Student: What is the target, and where is its site?

Tutor: It is a DUF4307 domain-containing protein from an unclassified Brachybacterium. The site is mostly strand surface, with adjoining loop residues.

Student: Here is the target: MFVAIVIVVGLFVAREEVRYDVLAYNHLASDRIGVDFVVTMAPGTEATCRIQAMNEGRAQVGFVETTIPAQTERRTAHHVEISTQGEAVSAEVVGCTVG

And the starting nanobody: QVQLQESGGGLVAAGGSLRLSCAASGNTFRIFGMGWYRQAPGKERELVASIIATDFTLYADSVKGRFTISRDNAKNTVYLAMASLKPEDTAVYYCAAQRRTSGLVNSSDEKSYNYWGQGTQVTVSS

This is the structural model for those sequences.
């Protein structure tokens, strides 16, 4: 019983992750793409998210790192603009980490 | 730049329904989120509902289950379907929109809403 309780508590702590999804991306110019994305994390958490833009060959042509300050809501939406070298056809959130 | 035009307000009996519309015009590609705020006499303006894209929605607790926000991006129009209306829903309802800018935009922060309509009165009689 005590071992199972410690394992369950450990799993809950490990589940305190930042989840993310892209809502939309918009071509703003030949060298700029905007990205709308959702972050899901416990209220009061600060996170750093990394977002990249890719060309037709799936090579990275732009990158931004942005900090999401602590929010009062668990699920929040955000926008960033990425300057690109060449034309991007897509964008994605590479990851978000606490801190 | 961006203009917001509300419609659909009016007088309705308690338990009734109304549907508000807000049409955006001008530089609409710069709009990130849209939403509805309301202000009752003697109270602070409060968020009622907001929407980003077509399916990221946020509701005030006081309206959950009774109000539904939706958005038609092709028409640049946001709607607020209000059902089971109560006298405490009486307020001026404002359409608001956020401008896309470099950096973070908090969807629930009133200061992040840059464009505002003139407001439409909703009055719920008991």
């Amino acid at each position: 019983m005590f071992v199972a309780i410690v394992i369950v508590v450990g799993l809950f702590v490990a589940r305190e992750e930042v989840r993310y999804d892209v809502l939309a991306y918009n071509h703003l110019a030949s060298d700029r793409i905007g990205v709308d994305f959702v972050v899901t994390m416990a209220p009061g958490t600060e996170a750093t998210c990394r977002i990249q833009a890719m060309n037709e060959g799936r090579a990275q042509v732009g990158f931004v790192e942005t900090t999401i300050p602590a929010q009062t809501e668990r699920r929040t939406a955000h926008h960033v603009e990425i300057s690109t070298q060449g034309e991007a056809v897509s964008a994605e959130v590479v990851g978000c980490t606490v801190g | 730049q961006v203009q917001l035009q509300e419609s659909g307000g009016g007088l309705v009996a308690a338990g009734g329904s109304l549907r508000l519309s807000c049409a955006a015009s001008g530089n609409t590609f710069r709009i990130f989120g849209m939403g509805w705020y309301r202000q009752a006499p003697g109270k602070e303006r409060e968020l009622v509902a907001s929407i980003i894209a077509t399916d990221f929605t946020l509701y005030a607790d006081s309206v959950k289950g009774r109000f539904t926000i939706s958005r038609d991006n092709a028409k640049n129009t946001v709607y607020l379907a209000m059902a089971s209306l109560k006298p405490e829903d009486t307020a001026v309802y404002y359409c608001a929109a956020q401008r896309r800018t470099s950096g973070l935009v908090n969807s629930s922060d009133e200061k992040s809403y840059n464009y505002w309509g003139q407001g439409t009165q909703v009055t719920v009689s008991s």

How do they meet?

Tutor: Numbering runs sequentially along each chain. The binder's F32 in CDR1 lies against target D36 and A77 through H79, its F56 in CDR2 covers L23, V38 and R75 through A77, and its R100 in CDR3 forms a salt bridge with D36. All structures and outcomes here are computed predictions, not measurements.

Student: Every swap is in the binder. What do F56→I and L58→N do in CDR2?

Tutor: They are predicted to be neutral and are not kept. I56 retains target L23 and V38 but loses R75 through A77, while N58 gains contact with E73, possibly compensating.

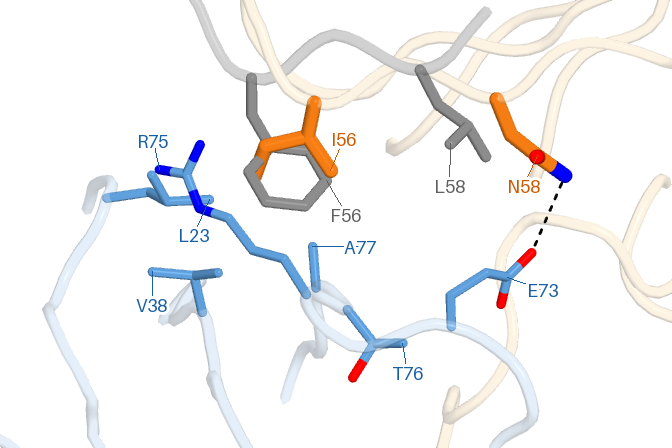
F56→I and L58→N near target L23, V38 and E73, with old side chains gray, new ones orange and target residues blue. Dashes in these pictures mark polar contacts in a single prediction; the text goes by what most predictions agree on, which may be fewer bonds.

Student: And I52→S in CDR2, with S102→I in CDR3?

Tutor: Predicted affinity is lower. I52 rests on target A77, and S102 grazes E81. The variant cannot be placed reliably, but serine may be too small and polar to replace I52.

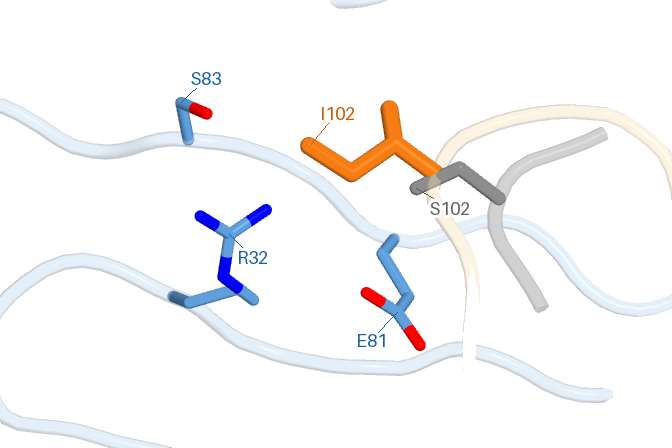
S102→I near target R32, E81 and S83.

Student: What about R30→S in CDR1, with R100→L?

Tutor: This step is predicted to weaken binding, and its placement is uncertain. R30 only brushes target E81, so losing R100's salt bridge to D36 seems the likelier cause.

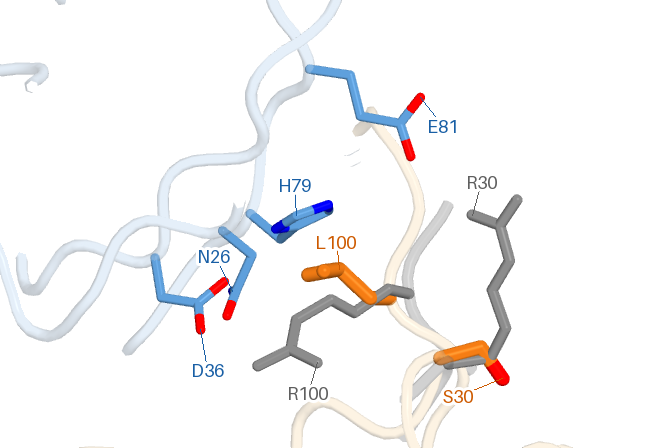
R100→L and R30→S, overlaid on the earlier pose, near target D36, H79 and E81.

Student: How do F32→K and I52→Y fare?

Tutor: They are predicted to be deleterious, leaving no dependable geometry. Both original residues contact target A77, where a charged lysine or bulky tyrosine may fit poorly.

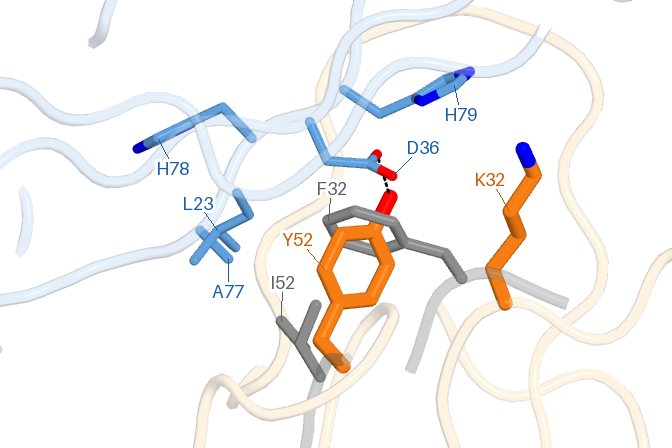
F32→K and I52→Y near target D36, A77 and H79.

Student: Suppose CDR3 takes T101→G and S102→G?

Tutor: That is inferior by the score, with an unresolved binding position. The originals only skim the target around E81, so extra loop flexibility may matter more than lost contact.

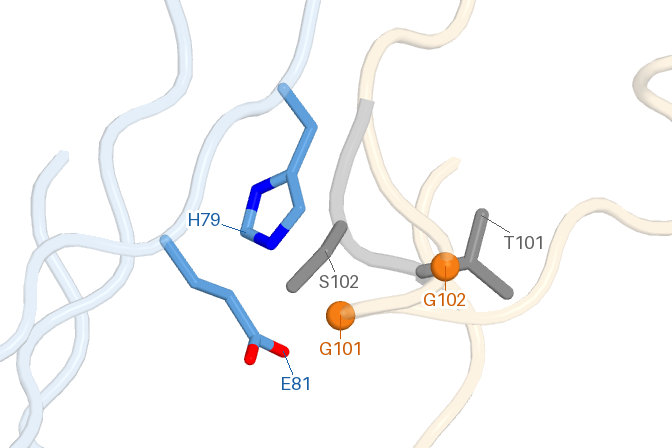
T101→G and S102→G near target H79 and E81.

Student: And G103→L with S108→R, also in CDR3?

Tutor: The pair is predicted to be damaging. G103 sits lightly against target H79 and V80, and S108 against E73. With the variant's placement unclear, crowding is only a guess.

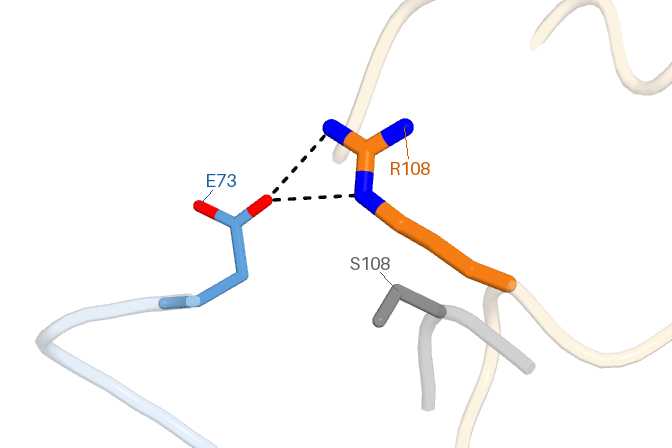
S108→R near target E73.

Student: What about G103→F with S107→G?

Tutor: Predicted affinity falls, and no reliable arrangement emerges. S107 has little contact with target A77 to lose, which casts suspicion on the ring at 103.

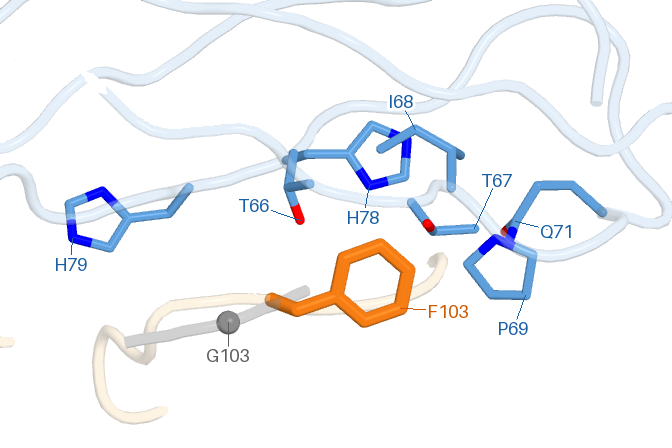
G103→F near target T66, H78 and H79.

Student: And G103→F with L104→M?

Tutor: These are predicted to weaken binding. L104 lies against target I68, P69 and H78, but the variant's contacts are uncertain. Every replacement of G103 accompanies a loss, suggesting limited room, though none is tested alone.

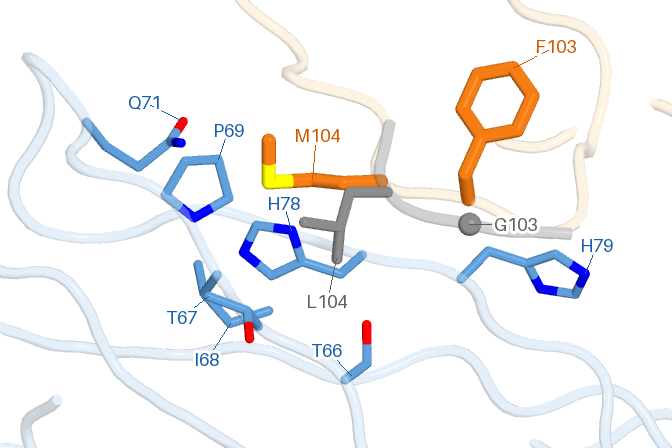
L104→M and G103→F near target I68, P69 and H78.

Student: What comes of L104→A and N106→F in CDR3?

Tutor: They are predicted to strengthen binding and give us the current lead. A104 gives up leucine's contacts but forms a backbone hydrogen bond with target H79. F106 trades asparagine's bond to Q71 for a backbone bond and close contact with A77. Binder S102 now bonds to E81's backbone and V105 meets H78, although F32 loses A77. CDR3 appears to settle along the target like an added strand.

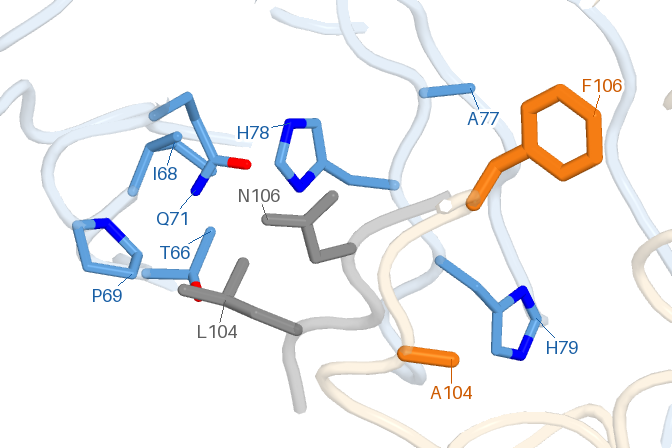
L104→A and N106→F near target Q71, A77 and H79.

Student: From there, F56→W and F106→L?

Tutor: They are inferior by the score. W56 picks up target L23 but loses T76, while L106 keeps the backbone bond without phenylalanine's packing against A77. Binder R30 also loses a salt bridge with E81, and R100 its contact with N26.

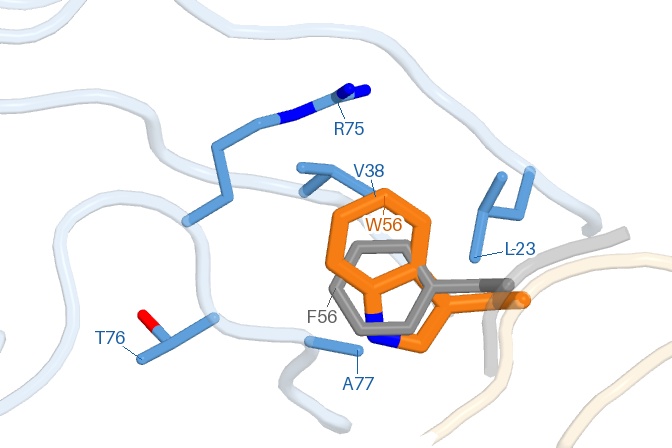
F56→W near target L23, V38 and R75.

Student: How about T54→A in CDR2, with S102→E?

Tutor: This step is predicted to be beneficial, and both swaps carry forward. Position 54 has no consistent target contact either way. E102 keeps the bond to E81's backbone and adds contact with V80, perhaps outweighing repulsion between the neighboring glutamates.

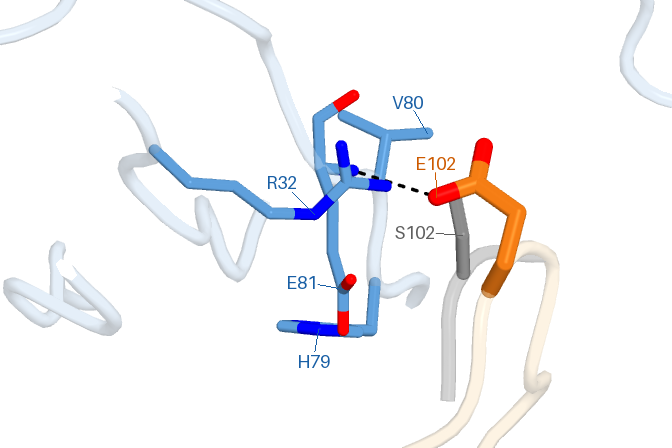
S102→E near target R32, V80 and E81.

Student: Then F56→M and E102→F?

Tutor: Predicted affinity is higher, and both join the current lead. M56 preserves contact with target V38 and R75 through A77, and binder F32 regains A77. F102 drops the hydrogen bond but removes the like charge and lies against V64, V80 and E81. A nonpolar ring plausibly suits those valines, though neither swap is isolated.

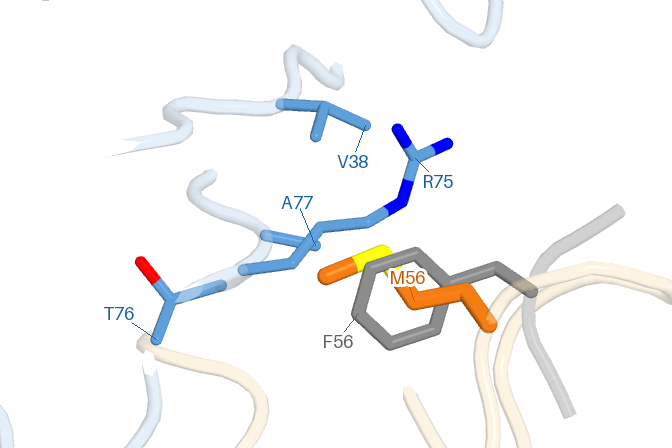
F56→M near target V38, R75, T76 and A77.

Student: What do A104→M and V105→T do?

Tutor: They are predicted to be deleterious. M104 keeps the backbone bond to target H79, and T105 adds a hydrogen bond to H78 while still touching it. These contacts do not explain the loss.

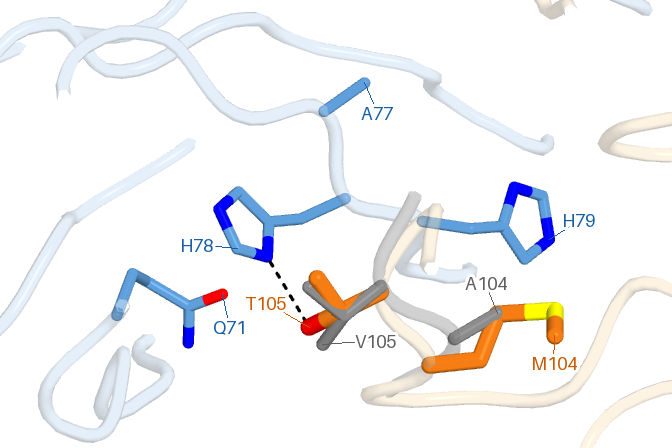
V105→T and A104→M near target H78 and H79.

Student: And A104→I with V105→Y?

Tutor: Predicted affinity is far lower. Yet I104 keeps the backbone bond and adds packing against target H79, while Y105 reaches beyond H78 to P69 and Q71. The added bulk may strain the loop.

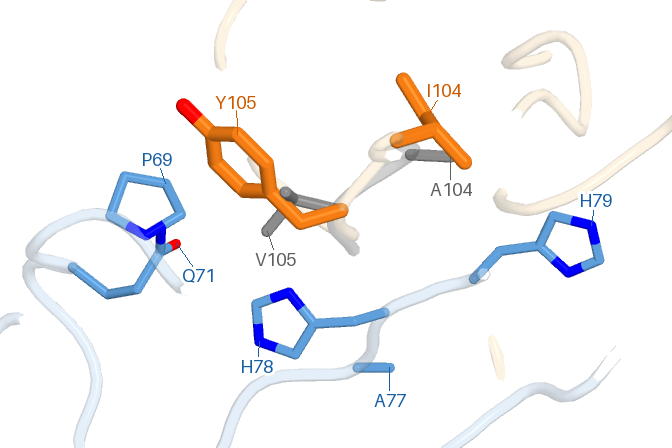
V105→Y and A104→I near target P69, Q71, H78 and H79.

Student: What about I52→T and M56→F?

Tutor: They are predicted to be severely damaging, with no trustworthy placement. F56 covers much the same patch as M56 in earlier leads, so I suspect threonine poorly replaces I52 against target L23 and A77.

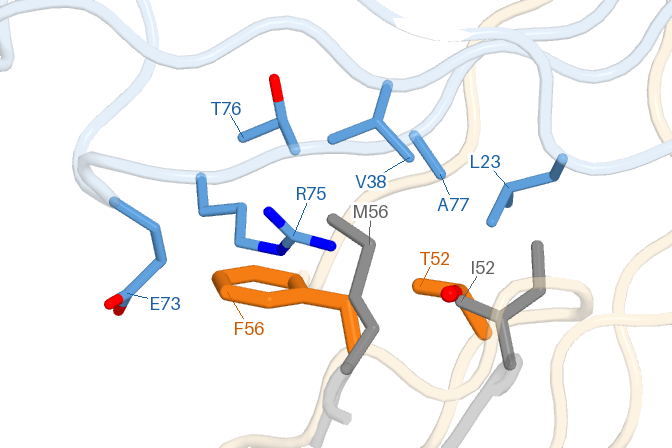
M56→F and I52→T, overlaid on the earlier pose, near target L23, V38 and A77.

Student: And F32→I with D55→R in CDR2?

Tutor: These are predicted to weaken binding greatly, and the geometry becomes uncertain. D55's salt bridge with target R75 gives way to possible repulsion, and the ring against D36 and A77 through H79 disappears. Either could be responsible.

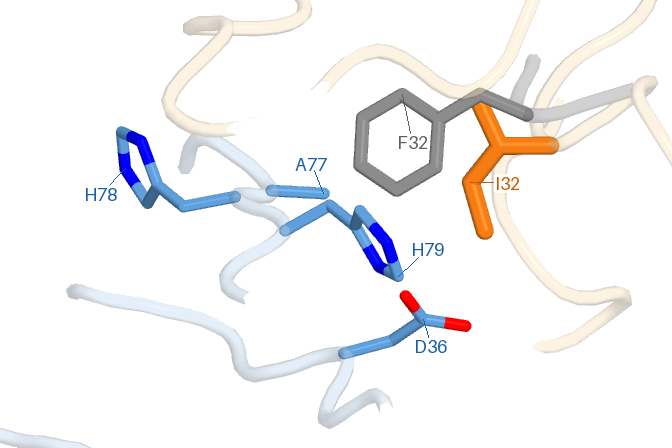
F32→I near target D36, A77, H78 and H79.

Student: Which design is best overall?

Tutor: The one carrying T54→A, F56→M, S102→F, L104→A and N106→F. It is far superior to the start by the score, with moderate confidence in its interface.

Its sequence is: QVQLQESGGGLVAAGGSLRLSCAASGNTFRIFGMGWYRQAPGKERELVASIIAADMTLYADSVKGRFTISRDNAKNTVYLAMASLKPEDTAVYYCAAQRRTFGAVFSSDEKSYNYWGQGTQVTVSS

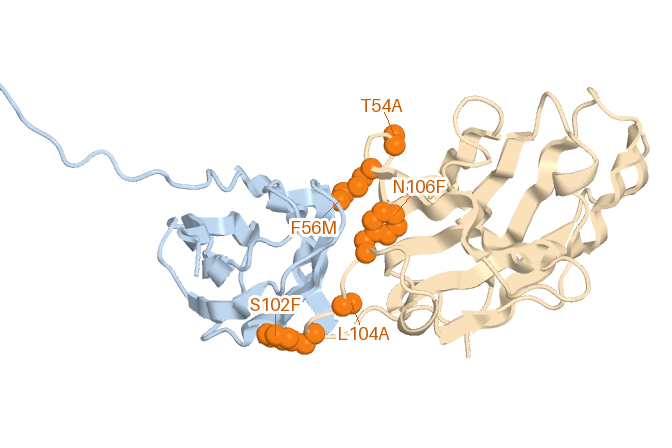
The final complex, target pale blue and binder pale orange, with changed side chains as orange spheres.

Student: What does this target want from a binder?

Tutor: The predictions favor a CDR3 that pairs its backbone with the target's strand: binder G103 and A104 with H79, and F106 with A77. They favor small residues at 103 and 104, valine at 105 against H78, and aromatic rings at 32, 102 and 106. Nonpolar I52 and M56 cover the target's L23, V38 and A77 patch, while D55 and R100 complement its R75 and D36.

They disfavor bulk at 103 through 105, polar replacements at 52, and losing either salt bridge. Since swaps come in pairs, these preferences for individual positions remain inferences.